# Swapping side chains on a nanobody against acyl-homoserine-lactone synthase

A phenylalanine sits in a surface loop of acyl-homoserine-lactone synthase from Rhodobacterales, offering a binder an aromatic ring to lean on. Next to it are an isoleucine and an aspartate, and the site continues across several strands to a helix. The enzyme makes the signal molecules of bacterial quorum sensing.

Our binder is a 126-residue nanobody. Every structure and binding effect described here is inferred by computation, and none has been observed in an experiment.

The target: MDRPLKYKQTYPLPEGFPELTPANGTSRAPNTLARLEIFAVKSSPPTSRGDIGNIRATTLNFRNIYEYGTLLAKYLETRKSIFIDQLKWQVGEADGMEFDQYDTPACRWVVLHEFGEVLGGVRLLPTTAECGVYSYMLRDAQRGILKGIPSDVLFIDAPVKHSVWEASRFFVAKDVASSRRLLVQQELFHQMTTVAMEGGATSILGIVPSVWARWSRRLNINASPVGAKFSIDGTVSQSVLFNIHK

The starting nanobody: DVQLVESGGGLVQAGGSLRLSCAASGFTIRSDFIYWGRQAPGKGREWVSGIYWNIDIIAYASSVKGRFTISRDNAKNTLYLQMNNLKPEDTALYYCVKILPNTFVDRNFYGPDAYWGQGTQVTVSS

Backbone model:
Amino acid sequence: MDRPLKYKQTYPLPEGFPELTPANGTSRAPNTLARLEIFAVKSSPPTSRGDIGNIRATTLNFRNIYEYGTLLAKYLETRKSIFIDQLKWQVGEADGMEFDQYDTPACRWVVLHEFGEVLGGVRLLPTTAECGVYSYMLRDAQRGILKGIPSDVLFIDAPVKHSVWEASRFFVAKDVASSRRLLVQQELFHQMTTVAMEGGATSILGIVPSVWARWSRRLNINASPVGAKFSIDGTVSQSVLFNIHK
Amino acid sequence: DVQLVESGGGLVQAGGSLRLSCAASGFTIRSDFIYWGRQAPGKGREWVSGIYWNIDIIAYASSVKGRFTISRDNAKNTLYLQMNNLKPEDTALYYCVKILPNTFVDRNFYGPDAYWGQGTQVTVSS
Repeated sequence: MDRPLKYKQTYPLPEGFPELTPANGTSRAPNTLARLEIFAVKSSPPTSRGDIGNIRATTLNFRNIYEYGTLLAKYLETRKSIFIDQLKWQVGEADGMEFDQYDTPACRWVVLHEFGEVLGGVRLLPTTAECGVYSYMLRDAQRGILKGIPSDVLFIDAPVKHSVWEASRFFVAKDVASSRRLLVQQELFHQMTTVAMEGGATSILGIVPSVWARWSRRLNINASPVGAKFSIDGTVSQSVLFNIHK
Repeated sequence: DVQLVESGGGLVQAGGSLRLSCAASGFTIRSDFIYWGRQAPGKGREWVSGIYWNIDIIAYASSVKGRFTISRDNAKNTLYLQMNNLKPEDTALYYCVKILPNTFVDRNFYGPDAYWGQGTQVTVSS
């Protein structure tokens, strides 16, 4: 049955960029963008990777997990803390960790961490990925396999191309101090794009909240809408394609 | 100034073909997203076909797949729509649309920051 999903869904949509964690529940529409803009406009000097101090970026996959001790487990525990405990998403968990059918050998987990603590992360999956019947989240939503995302989430047939990767589960940990959240977000986005480009991508596909349109414009990030607006539990979101080539 | 000028419409019998052109000025179609839309008399606007240049993806509405072909000529800065096996329900004003990056659109692929031409009429007689 190839029917659109109902408007009333029990699951929050996967977060692409930026995080959907409201600061205090009093935000009208923008949350992360409003805070980012306030800090950046007032007095922030330009931040580069060289200015990140002790923050480390590690890209995990099944082939290198053994080199990083418990980092993958800590990352998955932090995903539970954010998406289940804080955001109340109706997604799967086991043994204190949040993971799903898209955490496969084909994916890359980009993790920012400092002194053994996870500060943020994002999952990348090539659009060419397959594991059993599953591909990537937006394609499987379009195919009717993945619940919680409307099947008409994309204007186009979901791409299956070496040059297009999907991002999901973008977060900054709750315990990151307000003064550091901009730095962590910028570094995570930078690392995400770097890792995708190293894998051959020229574009990243994802679902973002509506406030991202203003954020990406101000940061000169080229994003194109590839789906119509939709709303889940008061959050207006849209599928976008980030151009990361050049 | 952004301008979009459509041409190539006309009267054609069912089963026939037409080729529409959209000449763009004020921007380079290779570097932006641009698409074809149509509006039948007394009906809402409908997205028809578009090119996502940066991922080399061409998309079509289900009602025109297999009959219409979108293409472009970068040297002439022109978008084309080849329409074959035309049906009376294809009768509409056809226009090309440029949307700005980082904007939101509705299901008819319209948003507050879009440019469109005046259109070219296609009439398919049965």

Residues are numbered sequentially along each chain, with no antibody numbering scheme. At the start, the nanobody's CDR2 loop lies against the target's Ile156 and its surroundings, while CDR3 reaches from the target's Phe155 to the helix carrying Ser216 and Arg217. Each mutant is compared with the parent sequence, meaning the best design up to that point.

## I57V and N102F

This pair of swaps is predicted to diminish binding. In the parent, Ile57 in CDR2 rests against the target's Ile156, Pro159 and Lys161. Asn102 in CDR3 hydrogen-bonds to the target's Ser216 and to the backbone of Ile221 and Ala223.

Valine shortens the first side chain, and phenylalanine replaces the second with a bulky ring that cannot make those bonds. The mutant has no reliable modelled position on the target, and either swap could be responsible.

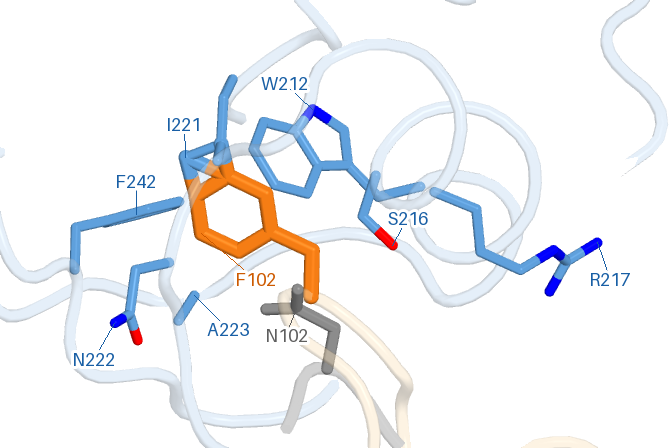
The N102F swap near the target's Ser216, Arg217, Ile221 and Ala223, with the old side chain in gray, the new one in orange and target residues in blue. Only one of the repeated predictions is pictured each time, with dashes for its possible hydrogen bonds; the discussion ignores those that don't recur across predictions.

## Y52F

Y52F is predicted to be harmless, with no real gain either. The nanobody's Tyr52 lies against the target's Ile156 and Val226 and hydrogen-bonds to the backbone of Pro225. Phenylalanine keeps the nonpolar contacts and loses the bond, while the backbone of Thr103 in CDR3 gains one to the target's Gln238. The hydroxyl appears dispensable, but the parent sequence stays as it is.

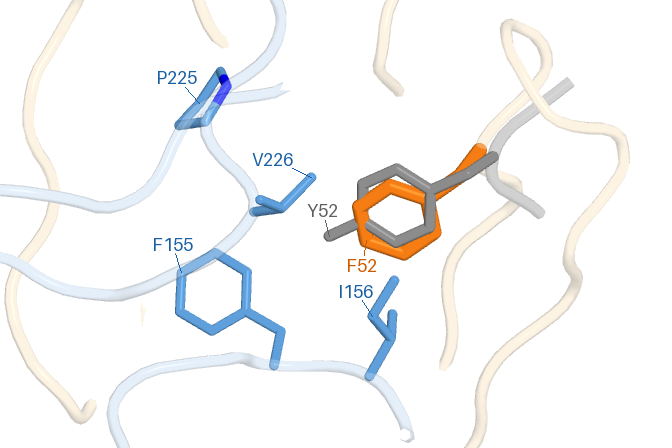
Y52F beside the target's Phe155, Ile156, Pro225 and Val226.

## N102P

The predicted effect of N102P is strongly negative. Besides its side-chain bonds, the nanobody's Asn102 uses its own backbone to bond to the target's Arg217 and Ala223. Proline removes the side-chain amide and the backbone NH, and it restricts how the loop can bend. That combination may explain why no convincing complex emerges.

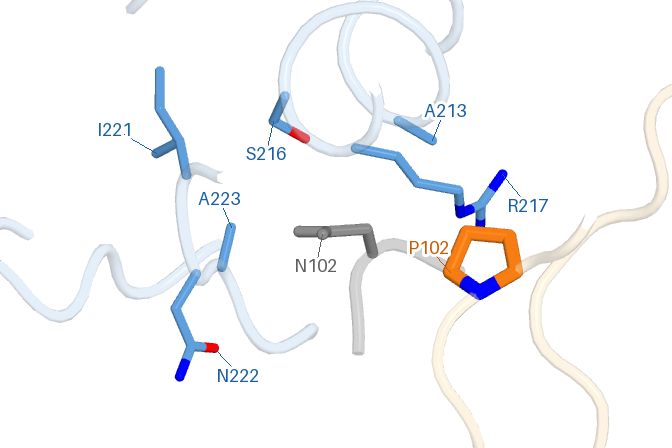
N102P, overlaid on the parent's pose, near the target's Ser216, Arg217, Ile221 and Ala223.

## T103Y and D106E

This mutant is predicted to bind worse. Both CDR3 residues have only glancing contacts in the parent, Thr103 with the target's Arg217, Pro225 and Gln238, and Asp106 with Ala228. Both replacements are larger, and the mutant's placement becomes uncertain. Crowding or a change in loop shape is plausible, though such light contacts settle little.

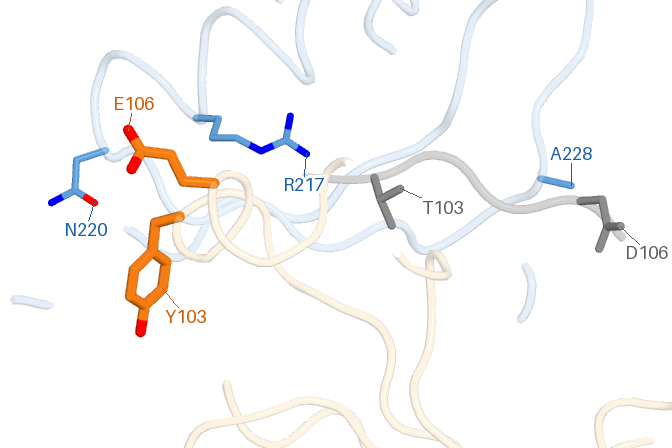
T103Y and D106E, overlaid on the parent's pose, with the target's Arg217, Asn220 and Ala228.

## F104L and F109I

These swaps are predicted to leave binding about where it was. The nanobody's Phe104 spreads across the target's Pro209, Ser210, Ala213, Lys229 and Gln238, whereas leucine keeps only Ser210. Phe109, also in CDR3, leans on the target's Phe155, a contact isoleucine does not maintain.

The backbone bond from the nanobody's Thr103 to Gln238 appears again and may offset the losses. Neither ring seems indispensable when a nonpolar side chain takes its place. The parent is kept.

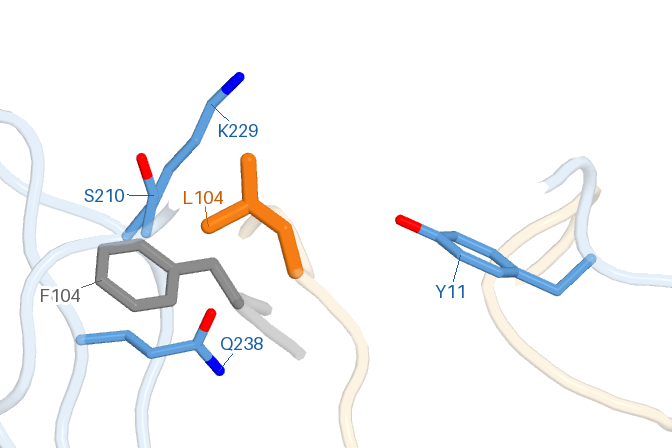
F104L near the target's Ser210, Lys229 and Gln238, with the old binder overlaid on the new pose.

## D106E and F109Y

Together, D106E and F109Y are predicted to impair binding. Glutamate lengthens a CDR3 side chain that only brushes the target's Ala228, and tyrosine adds a polar hydroxyl to the ring that meets Phe155. The mutant cannot be placed with confidence, so we have no new contacts to help separate the two effects.

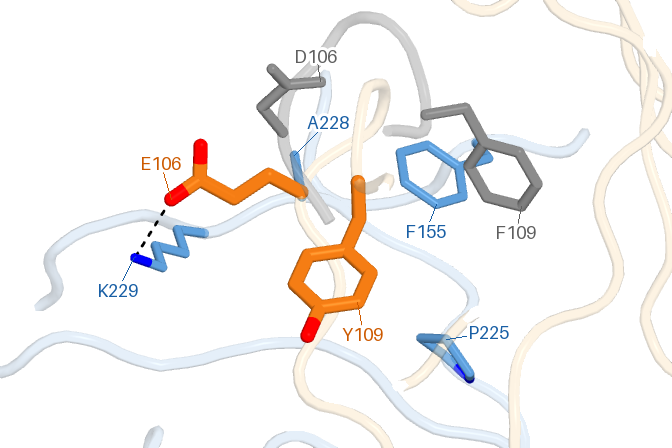
D106E and F109Y with the target's Phe155, Pro225, Ala228 and Lys229.

## N102E

N102E is predicted to be harmful, and it yields no dependable complex. Glutamate might seem a good partner for the target's nearby Arg217. But asparagine's amide can both donate and accept hydrogen bonds, while a carboxylate only accepts them and here sits on a longer side chain. It probably cannot reproduce the bonds to the target's Ser216 and the backbone of Ile221 and Ala223.

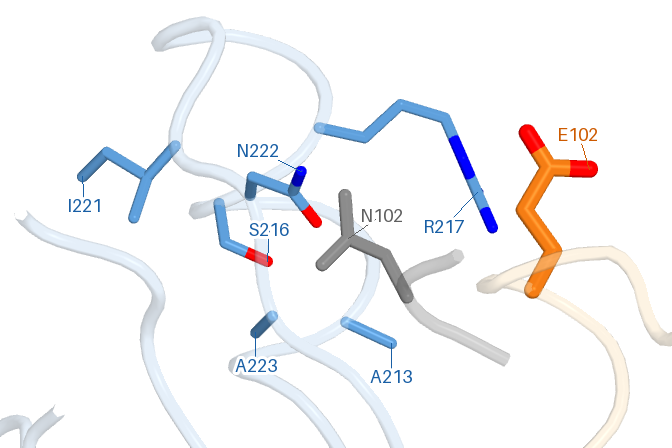
N102E, overlaid on the parent's pose, among the target's Ser216, Arg217, Ile221 and Ala223.

## N102L

With N102L, the predicted effect is negative. Leucine is close to asparagine in size and shape, but its side chain offers no hydrogen bonds to the target's Ser216 or the neighboring backbone. Again the binding position is unresolved. Alongside the other swaps here, this suggests that the spot needs the amide's particular chemistry as well as its shape.

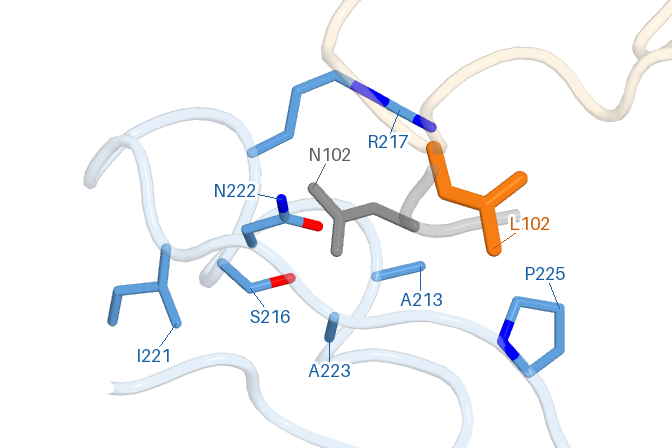
N102L, overlaid on the parent's pose, near the target's Ser216, Ile221, Ala223 and Pro225.

## F104M

F104M is predicted to improve binding. Methionine keeps the ring's contacts with the target's Ser210, Ala213, Lys229 and Gln238, giving up Pro209. Elsewhere, the nanobody's Asn54 gains a hydrogen bond to the target's Ser203, and its Lys65 loses a salt bridge to Asp157.

A flexible, unbranched side chain may settle into this partly polar patch more easily than a rigid ring, although the contacts alone do not account for the gain. This mutant becomes the parent sequence.

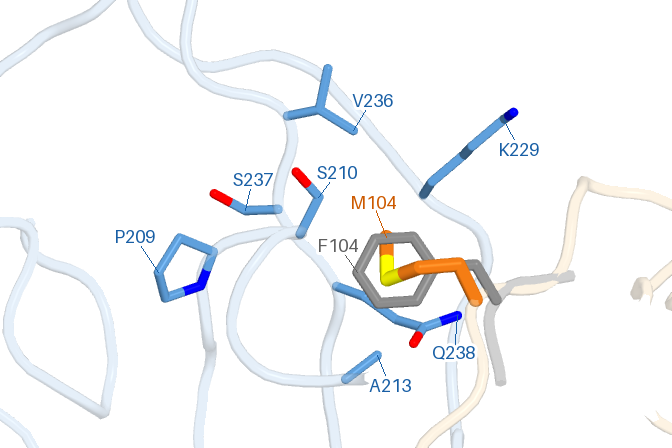
F104M among the target's Pro209, Ser210, Ala213, Lys229 and Gln238.

## F109Y

On its own, F109Y is predicted to diminish binding. The nanobody's Tyr109 does not hold the contact that phenylalanine makes with the target's Phe155, and the binder shifts position. Within CDR3, Val105 also leaves Phe155, Pro101 leaves the target's Asn222, and Arg107 loses its salt bridge to Asp152.

The nanobody's Lys65 regains Asp157 and its Met104 reaches Trp212, apparently without making up the difference. Since the earlier mutant with Ile109 lost the ring contact at no net cost, the wider rearrangement is the likelier problem.

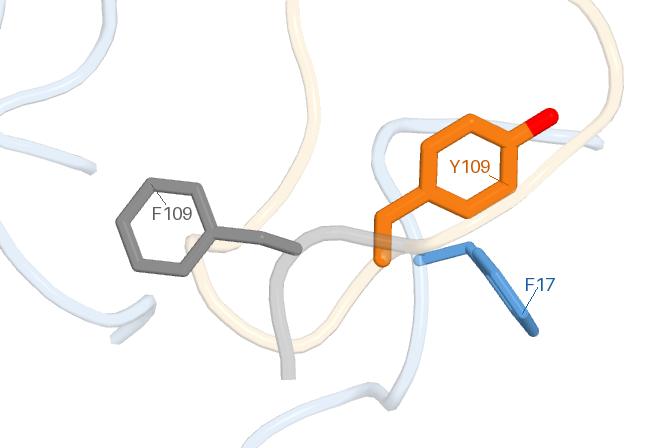
F109Y with the target's Phe17, the old binder overlaid on the new pose.

## Y52E

Y52E is predicted to bind far worse, with no credible arrangement on the target. The swap removes the CDR2 ring that covers the target's Ile156 and Val226 and brings a negative charge to those nonpolar side chains. Phenylalanine was tolerated here, so the likely requirement is a large hydrophobic surface, with or without a hydroxyl.

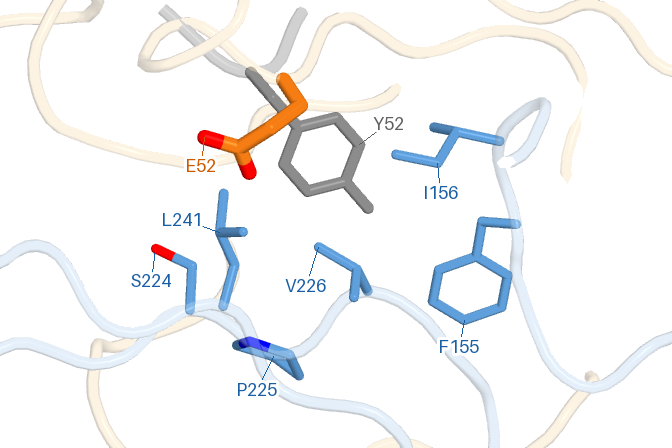
Y52E near the target's Ile156, Ser224, Pro225, Val226 and Leu241.

## N102F and T103D

This combination is predicted to be very harmful. Phenylalanine again removes the amide that ties CDR3 to the target's Ser216, Ile221 and Ala223. Aspartate adds a charge next door, where Thr103 only grazes the target's Ala213, Arg217, Pro225 and Gln238. No trustworthy complex results. Losing Asn102 is a likely contributor, but the share due to T103D is unknown.

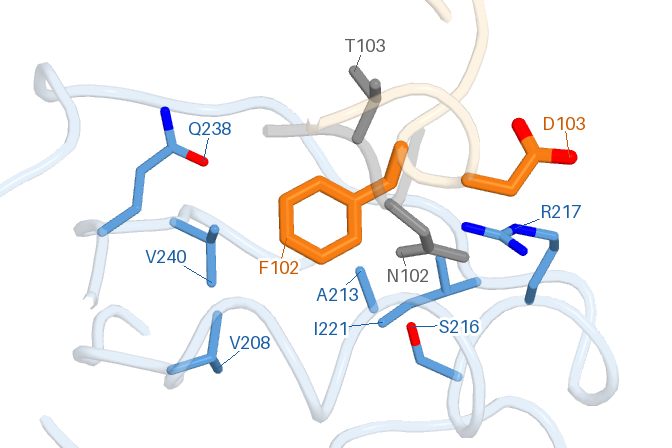
N102F and T103D with the target's Ala213, Ser216, Arg217, Ile221 and Gln238.

## I57T and R107S

Predicted binding is essentially unchanged by I57T and R107S. In CDR2, threonine keeps isoleucine's contact with the target's Ile156 but lets go of Pro159 and Lys161. In CDR3, serine gives up arginine's salt bridge to Asp152 and merely skims Phe155 and Ala228. The nanobody's Asp113 also loses a salt bridge to the target's Arg217.

These bridges may be worth little, as is common when water competes for the charges. Neither swap is carried forward.

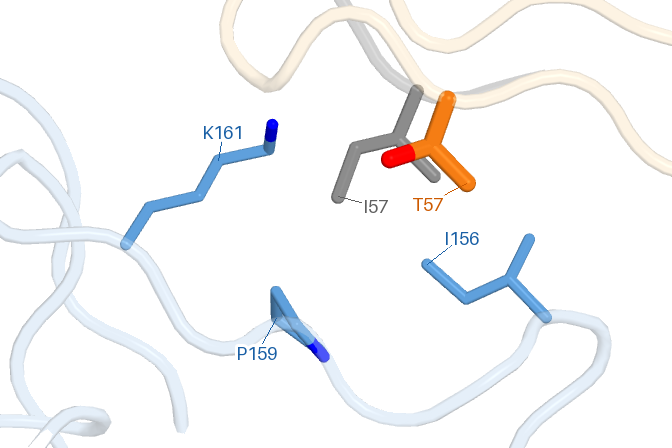
I57T beside the target's Ile156, Pro159 and Lys161.

## F33A and I58T

F33A with I58T is predicted to boost binding greatly. The swapped residues themselves do little at the interface. In CDR1, Ala33 brushes the target's Ser224 just as phenylalanine did. In CDR2, Thr58 lightly touches Ile156, where isoleucine had no lasting target contact.

The larger changes are nearby. The nanobody's Tyr35 gains a hydrogen bond to the backbone of the target's Pro225, framework residue Trp47 meets Phe155, and Tyr52 extends its contact to Ser224. Meanwhile the nanobody's Asn54 loses its bond to Ser203, and its Ile55 leaves Val164 and Leu241.

Removing a bulky ring may let the neighbors settle closer to the target, but neither swap is tested alone, so the credit belongs to the pair. Both join F104M in the parent sequence.

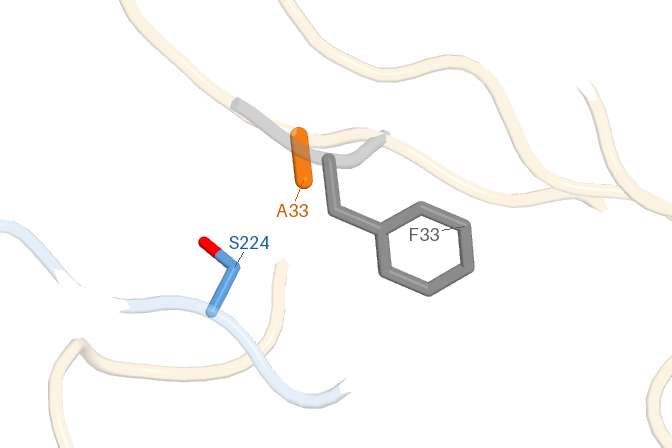
F33A next to the target's Ser224.

## S31D

S31D is predicted to be neutral. Ser31 in CDR1 sits loosely against the target's Asn222 and Asn243. With aspartate there, the nanobody hydrogen-bonds to both, though through its backbone and not the new carboxylate. Its Ile99 also loses contact with the target's Pro225. The changes may cancel out, and the parent keeps its serine.

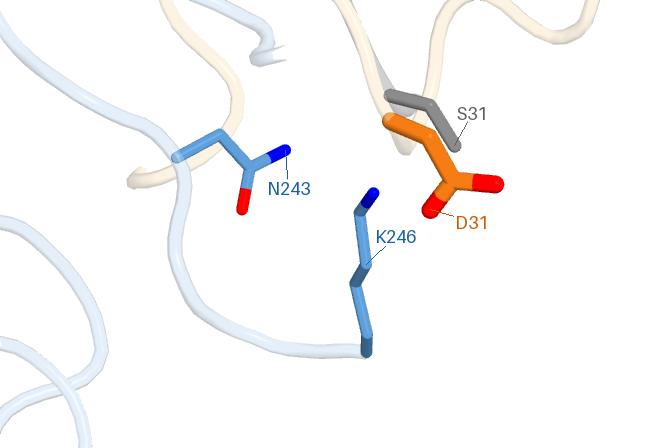
S31D near the target's Asn243 and Lys246.

## D32N and F109G

These two swaps are predicted to impair binding. Asp32 in CDR1 only grazes the target's Ser224, and asparagine makes no stable contact. Phe109 has no consistent target contact in this parent, and glycine only skims Phe155.

Elsewhere, the nanobody's Asn102 gains contact with Arg217, but its Tyr52 slips off Pro225 and its Ala59 off Phe155. Glycine may loosen CDR3, or the lost charge may alter CDR1, and the contacts cannot tell us which. The parent stands.

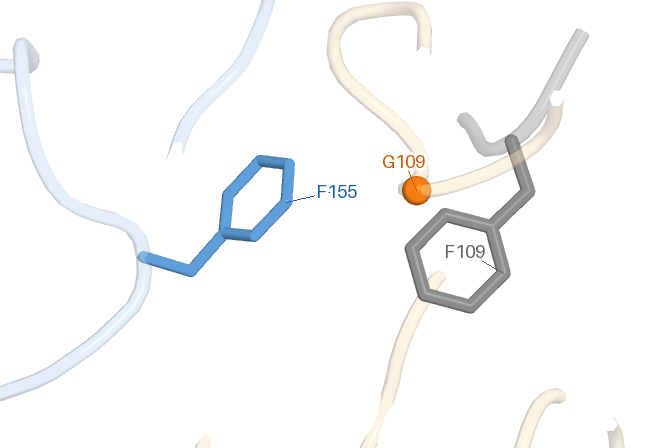
F109G near the target's Phe155, with the old binder overlaid on the new pose.

## The design with F33A, I58T and F104M

The best design carries these three swaps. It is predicted to bind far better than the starting nanobody, and its interface is modelled with confidence.

The final sequence: DVQLVESGGGLVQAGGSLRLSCAASGFTIRSDAIYWGRQAPGKGREWVSGIYWNIDITAYASSVKGRFTISRDNAKNTLYLQMNNLKPEDTALYYCVKILPNTMVDRNFYGPDAYWGQGTQVTVSS

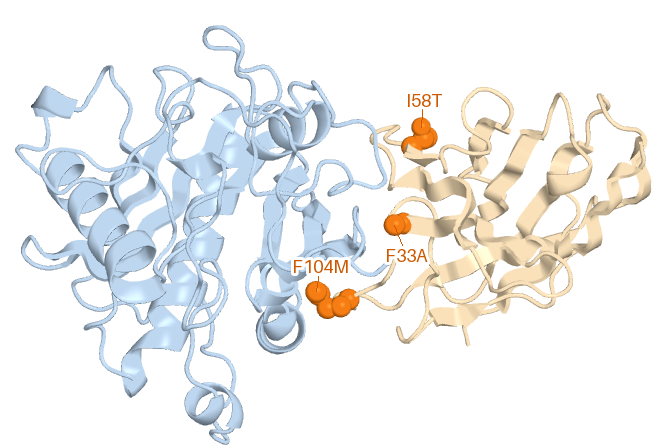
The whole final complex, with the target in pale blue, the nanobody in pale orange and the side chains that differ from the start as orange spheres.

## What this target wants

The predictions favor a binder that covers the target's Phe155, Ile156, Pro225 and Val226 with hydrophobic surface. Position 52 wants an aromatic ring, helped in the final model by the nanobody's Trp47, Ile57, Ala59, Ile99 and Val105. Its Tyr35 bonds to the backbone of Pro225, and its Trp53 lies against the target's Ser224 and Leu241 to Asn243.

The clearest polar preference is for asparagine at binder position 102, bonded to the target's Ser216 and the backbone of Ile221 and Ala223. The backbone of the nanobody's Thr103 and Val105 adds bonds to Gln238, and that of Val105 also pairs with Lys229. Methionine is favored at position 104, and alanine at 33 together with threonine at 58. The salt bridges from the nanobody's Lys65 and Arg107 look more negotiable.

The predictions argue against replacing Asn102, putting a negative charge at position 52, or placing tyrosine at 109. They also counsel caution with T103Y, T103D, D106E, D32N and F109G, each of which appears only alongside another swap in mutants expected to bind worse.